# Varying a minibinder against a TetR family regulator

The target is a TetR family transcriptional regulator, modelled with this sequence: MTSPRPLRADAARNRARIMTAAHEQITEHGPEVSMEQIAAAAGVAVGTLYKHFPNKSDLVTAVVATSFETLADDAEECLQRESQGSPAMAELTGFLSRVMDTVAHNRAVKAAAYALGADHAAHPAKQEVETRVTQALGRLIRTAQAQGGLRADFTPDDLYLMLSTLPADQPPTARARWLALLLTGLTAR

The starting 65-residue minibinder was: SMADLSEEEMREIMRKNGFSEKAVDDEIAKAREYVEENGGSPEALAEFWRNLLIFFALFFGSFKV

Predicted starting complex, target first:
């Protein structure tokens, strides 16, 4: 027997289904996929789609914003698992792997946001989301260094260099190999 | 080094990465406010730019310099 769900929860699930469908449809079919096709893929009436998102640009902007929220949640969950006994270097490694896959997965949505004039390149997450990510990641890095899993001379500039050179345009096996080789250089011995 | 980026260099980086002029102006205004709140030092400015670059690189995987 399932608990009754409030009407607000039903609307939130519809909004989430619409955003997930939008991401999938844009990834598979490109930015020209129609709002009608997105609604069909989400299993909602097109009128319901327009109630949540008046136009495609608003929808794509929301999909991008949700990706930033997901990134912040992931980083904080890593920190939480570390506080419960997970090694900080293992959490950092998993986080970077998921970031790389997310960047590769989001290439089509990023291109669509650019083509539609969605303001995805402006500071797209609220300042608190940015603060959450940078604080969690910073604490995770310092903890990994303190535990001896991450080399002590690793700096924020090194992190930026790694992130700015991610091989997001490569197949998944090549990306995994790249990360495996790179992490050998980061591990304190 | 990110510690060496001027305001104008950062404007150019943001333009290369698709920021509108309004978005560029907004980020510069935030950077100036952060620097004022943190003693007006070059270190505060470098910290702001570093965090901004890392944050966007986490999402986009690269950020043209």

Every structure and binding effect below was computed, not measured.

## The binder's third helix and N-terminal loop

Trial 1 changed binder asparagine 17 to methionine and phenylalanine 55 to isoleucine, and the binder was predicted to attach about as firmly as before. Met17 only grazed target Tyr114. Ile55 kept the ring's contacts with target Phe68, Glu130 and Val133 and added Thr134, suggesting that another nonpolar side chain could serve here. The start remained the running best.

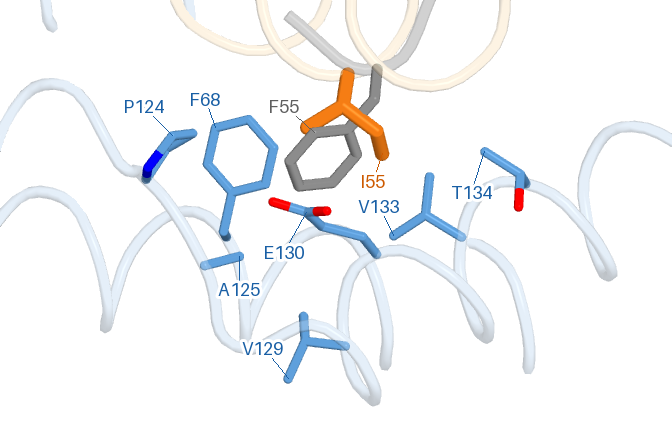
Phenylalanine 55 to isoleucine beside target Phe68, Glu130 and Val133, with the old side chain gray, the new one orange and target residues blue. These views use one predicted model apiece and draw its polar contacts as dashes; a bond that most other predictions lack is treated as absent in the text.

Trial 2 changed asparagine 51 to tyrosine and leucine 53 to glutamine, and the predicted hold was looser than the running best's. The original third-helix residues had rested against target Thr134 and Tyr160, respectively. The variant could not be placed reliably, so contacts could not explain the loss.

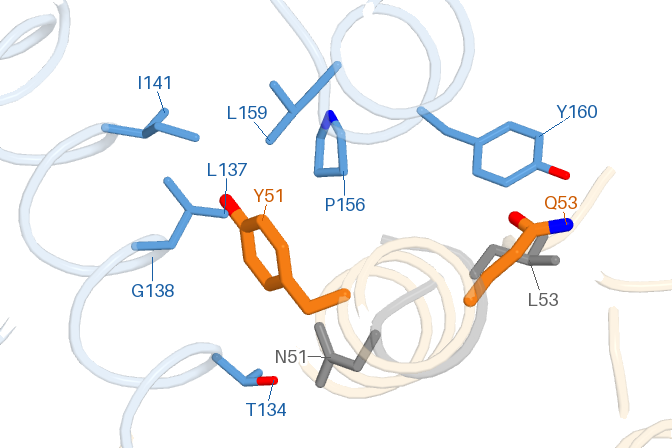
Asparagine 51 to tyrosine and leucine 53 to glutamine near target Thr134 and Tyr160.

With alanine 3 to phenylalanine and arginine 50 to glutamine in trial 3, predicted engagement intensified greatly. Ala3, in the N-terminal loop, had lacked a steady partner, whereas Phe3 lay against target Pro156, Asp157 and Tyr160. Gln50 gave up a salt bridge to target Asp157 but stayed on Pro156, and binder Met2 gained a backbone hydrogen bond to that aspartate. Burying the new ring plausibly outweighed the lost charge pair, though neither mutation was tested alone. This became the running best.

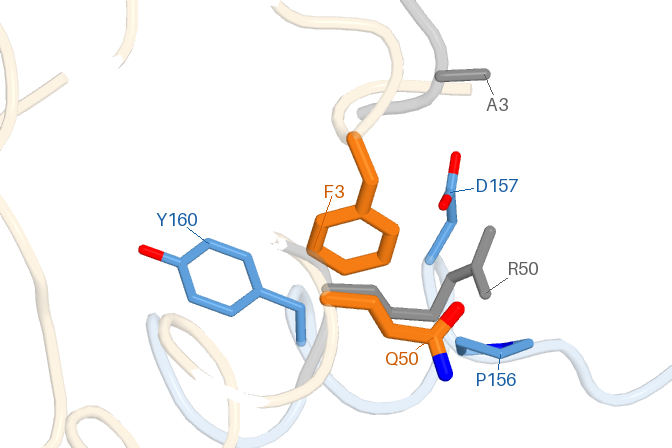
Alanine 3 to phenylalanine and arginine 50 to glutamine by target Pro156, Asp157 and Tyr160, with the old binder laid onto the new pose.

## Around the nonpolar centre

Carrying phenylalanine 19 to serine and phenylalanine 55 to lysine, trial 4's modelled complex appeared far less stable than the running best. Loop residue Phe19 had touched target Ala121, while binder Phe55 had nestled among target Phe68, Lys126, Val129, Glu130 and Val133. No trustworthy pose emerged, but burying a charge in that partly greasy site would probably be costly.

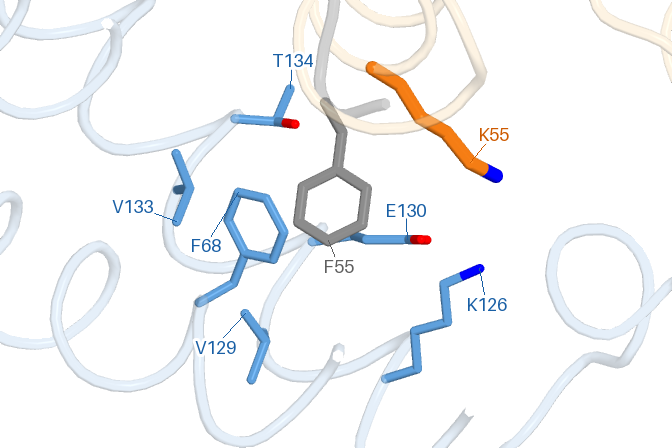
Phenylalanine 55 to lysine among target Phe68, Val129 and Val133.

I'd call trial 5, glutamate 27 to leucine with phenylalanine 60 to glutamine, a heavy loser for predicted binding. Leu27, in the second helix, could not keep glutamate's salt bridge to target Lys126. Gln60 merely brushed target His120, where the ring had packed, and lost a backbone hydrogen bond to target Lys110. Either loss could have mattered.

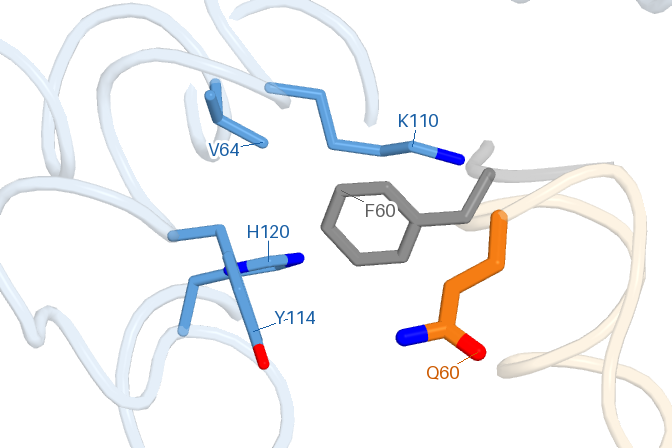
Phenylalanine 60 to glutamine near target Lys110 and His120.

In trial 6, isoleucine 54 to methionine and valine 65 to phenylalanine strongly disfavored predicted binding. Met54 kept target Pro156, Leu159 and Tyr160 and added Leu163, while the binder's terminal Phe65 leaned more fully on Tyr160. Binder Leu52 lost its backbone hydrogen bond to target Glu130, but the contacts did little to explain so large a drop.

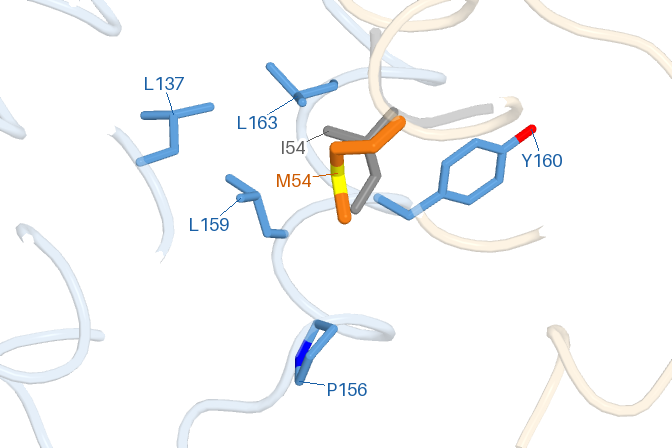
Isoleucine 54 to methionine beside target Pro156, Leu159, Tyr160 and Leu163.

Carrying isoleucine 54 to valine and phenylalanine 60 to tyrosine, trial 7's binder was predicted to attach less firmly. The shorter Val54 retained only target Leu159, and binder Phe3 slipped off target Tyr160. Tyr60 added a hydrogen bond to target His120, apparently too little to offset the thinner packing.

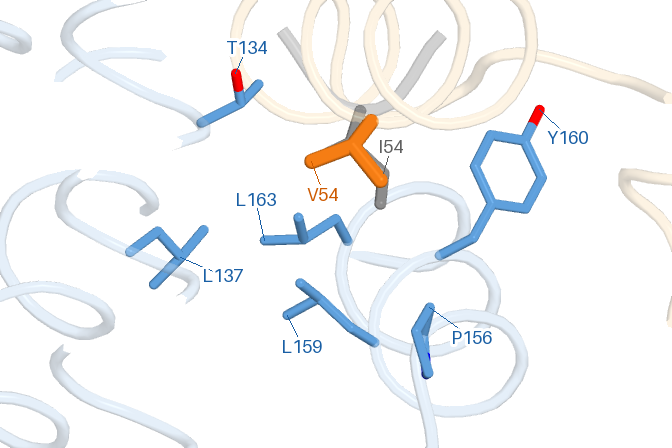
Isoleucine 54 to valine near target Pro156, Leu159 and Tyr160.

## The binder's loops and helical face

Trial 8 changed phenylalanine 3 to tyrosine and alanine 23 to tyrosine, and the computed hold was far looser than the running best's. Tyr3 kept target Asp157 and Tyr160 but lost Pro156. In the second helix, Tyr23 pressed on target Ala121 and Ala122, where alanine had only skimmed the surface. The added hydroxyl at 3 or the bulk at 23 may have disturbed the fit.

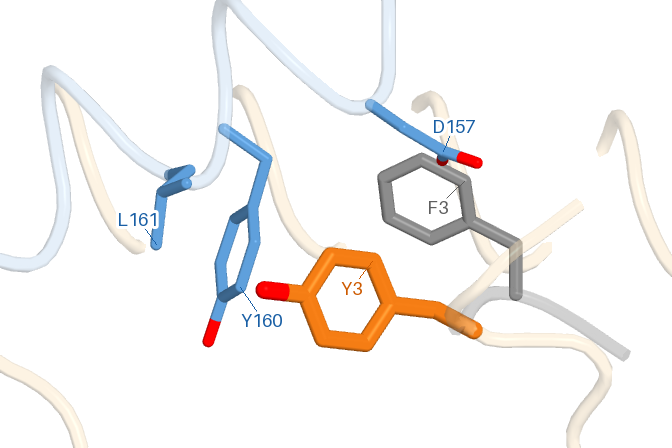
Phenylalanine 3 to tyrosine by target Asp157 and Tyr160, with the old binder laid onto the new pose.

With leucine 58 to phenylalanine and phenylalanine 59 to leucine in trial 9, predicted engagement faded sharply. Leu58 had sat among target Val99, Leu137 and Leu163, and the ring also reached Leu71, Phe95 and Val133. Leu59 kept target Phe68 but lost Val64 and Ser67. The extra neighbours at 58 may have reflected crowding in a pocket already suited to leucine.

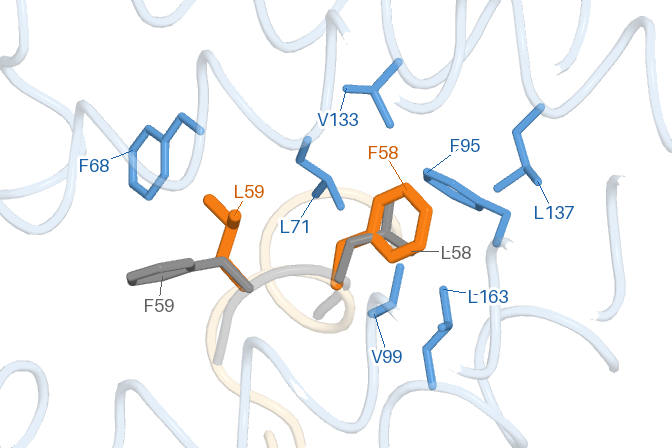
Leucine 58 to phenylalanine and phenylalanine 59 to leucine among target Phe68, Val99, Leu137 and Leu163.

Carrying leucine 52 to proline and glycine 61 to alanine, trial 10's modelled complex appeared far less stable. Leu52 had made a backbone hydrogen bond to target Glu130, and Gly61 had grazed target Val103 and Leu163. The new pose was uncertain, but proline tends to break helices, and even a methyl group can crowd a tight loop.

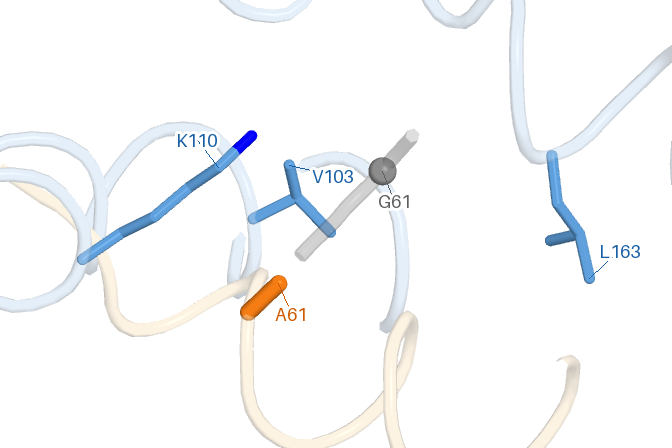
Glycine 61 to alanine near target Val103, Lys110 and Leu163, with the variant laid onto the earlier design's pose.

I'd call trial 11, methionine 2 to tryptophan with phenylalanine 55 to arginine, a big loser for predicted binding. Met2 had lain against target Asp157 and Tyr160. The variant had no dependable placement, although a charge facing target Phe68 and Val133 was again a reasonable suspect.

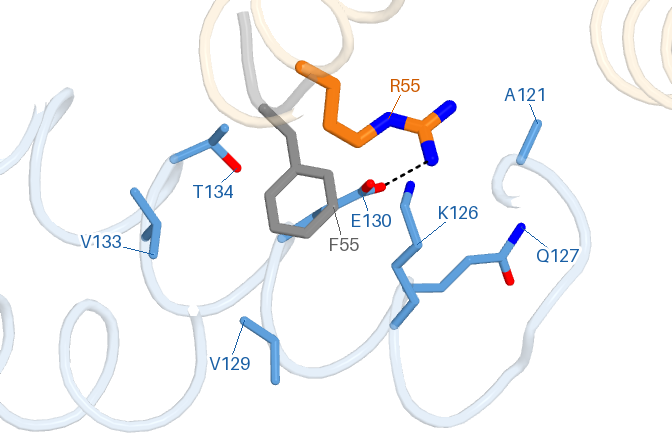
Phenylalanine 55 to arginine near target Lys126, Glu130 and Val133.

In trial 12, phenylalanine 19 to proline and isoleucine 54 to leucine strongly disfavored computed binding. The new contacts could not be established. Proline may have distorted the loop facing target Ala121, or leucine's different branching may have fitted poorly against target Leu159 and Tyr160.

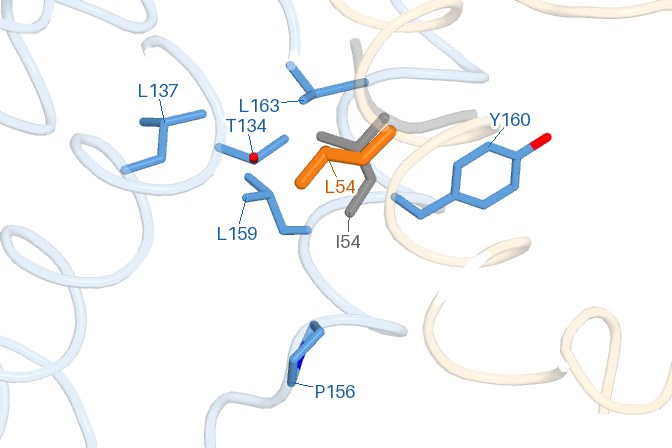
Isoleucine 54 to leucine beside target Pro156, Leu159 and Tyr160.

## Around target His120 and Tyr160

Carrying phenylalanine 56 to glutamine and phenylalanine 59 to threonine, trial 13's binder was predicted to attach more firmly. Position 56 traded packing on target Lys126 for a light touch on His120, and Thr59 kept only target Phe68. Meanwhile binder Phe60 gained target Val64 and Phe68, and binder Phe19 reached target His120. Smaller side chains on the third helix may have let these rings settle. This became the running best.

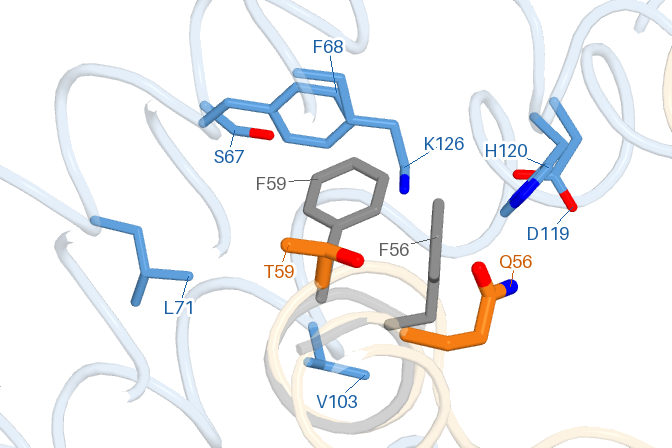
Phenylalanine 56 to glutamine and phenylalanine 59 to threonine near target Phe68, His120 and Lys126.

Trial 14 changed alanine 23 to isoleucine and leucine 53 to glutamine, and the predicted hold was about level with the running best, which stayed in place. Ile23 met target Asp119 and Ala122, but binder Phe19 left target His120. Gln53 still lay against target Tyr160, hinting that Tyr51 had been the greater burden in trial 2.

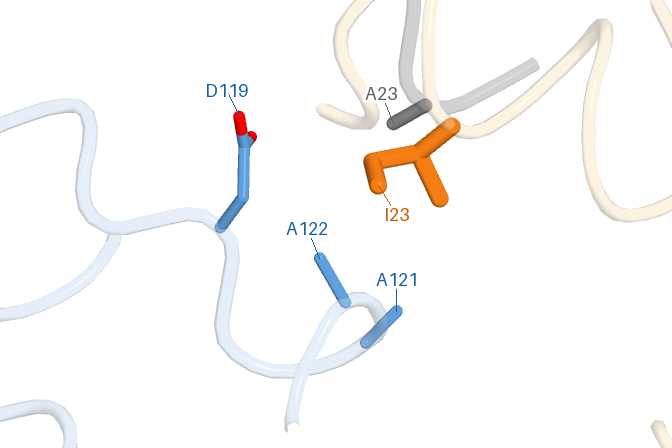
Alanine 23 to isoleucine beside target Asp119, Ala121 and Ala122.

With leucine 53 to tyrosine and phenylalanine 55 to tyrosine in trial 15, predicted engagement faded. Tyr53 stayed on target Tyr160, but Tyr55 lost target Phe68, Val129 and Val133, keeping only Lys126 and Glu130. Binder Phe60 also let go of target Phe68 and Lys110. The hydroxyl at 55 may have drawn the ring away from its nonpolar partners.

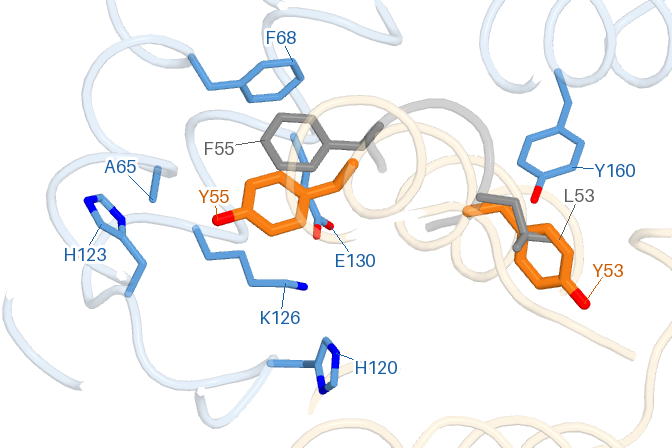
Leucine 53 to tyrosine and phenylalanine 55 to tyrosine near target Phe68, Lys126, Glu130 and Tyr160.

In trial 16, phenylalanine 19 to leucine and alanine 23 to serine favored predicted binding. Position 19 moved from target His120 to Tyr114. Ala23 had only brushed target Ala121, whereas Ser23 hydrogen-bonded to target Asp119, a natural partner for a small hydroxyl side chain. Binder Phe60 also reached target Tyr114. These gains apparently outweighed lost backbone hydrogen bonds to target Asp157 and Tyr160, and both mutations were kept.

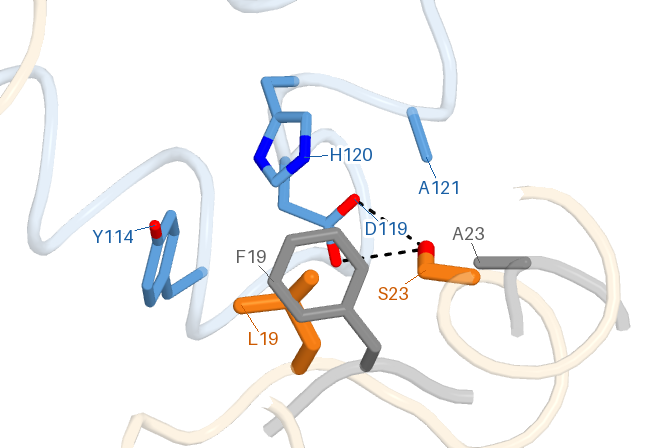
Phenylalanine 19 to leucine and alanine 23 to serine near target Tyr114, Asp119 and His120.

## The whole interface

The best design overall combined the mutations of trials 3, 13 and 16, and was predicted to bind far better than the start, with a confidently modelled interface: SMFDLSEEEMREIMRKNGLSEKSVDDEIAKAREYVEENGGSPEALAEFWQNLLIFQALTFGSFKV

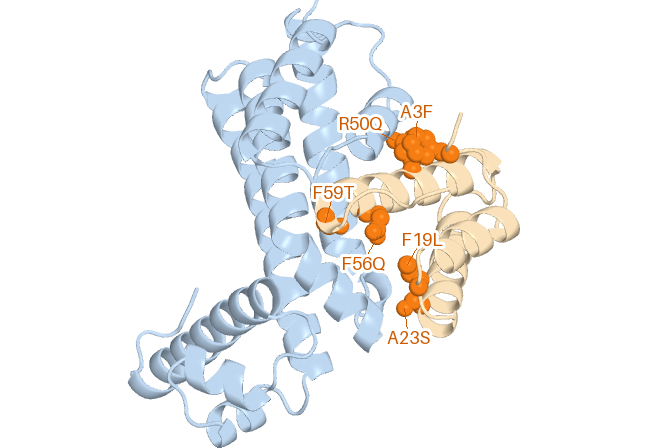
The final complex, with the target pale blue, the binder pale orange and side chains that differ from the start as orange spheres.

Because mutations came in pairs, preferences at single positions are inferences. The predictions favored a nonpolar core on the binder's third helix: Ile54 against target Leu159, Phe55 against target Phe68 and Val133, Leu58 among target Val99, Leu137 and Leu163, and Phe60 against target Val64, Lys110 and Tyr114.

Around that core, they favored binder Met2, Phe3 and Gln50 covering the target's Pro156, Asp157 and Tyr160 patch, and smaller polar residues at binder positions 56 and 59. On the other flank, they favored binder Leu19 on target Tyr114, Ser23 bonded to target Asp119, and Glu27 paired with target Lys126.

They argued against a charge or hydroxyl at binder position 55, reshaping Ile54, enlarging Leu58, removing the ring at 60, and proline at 19 or 52. Extra contacts alone did not reliably improve predicted binding.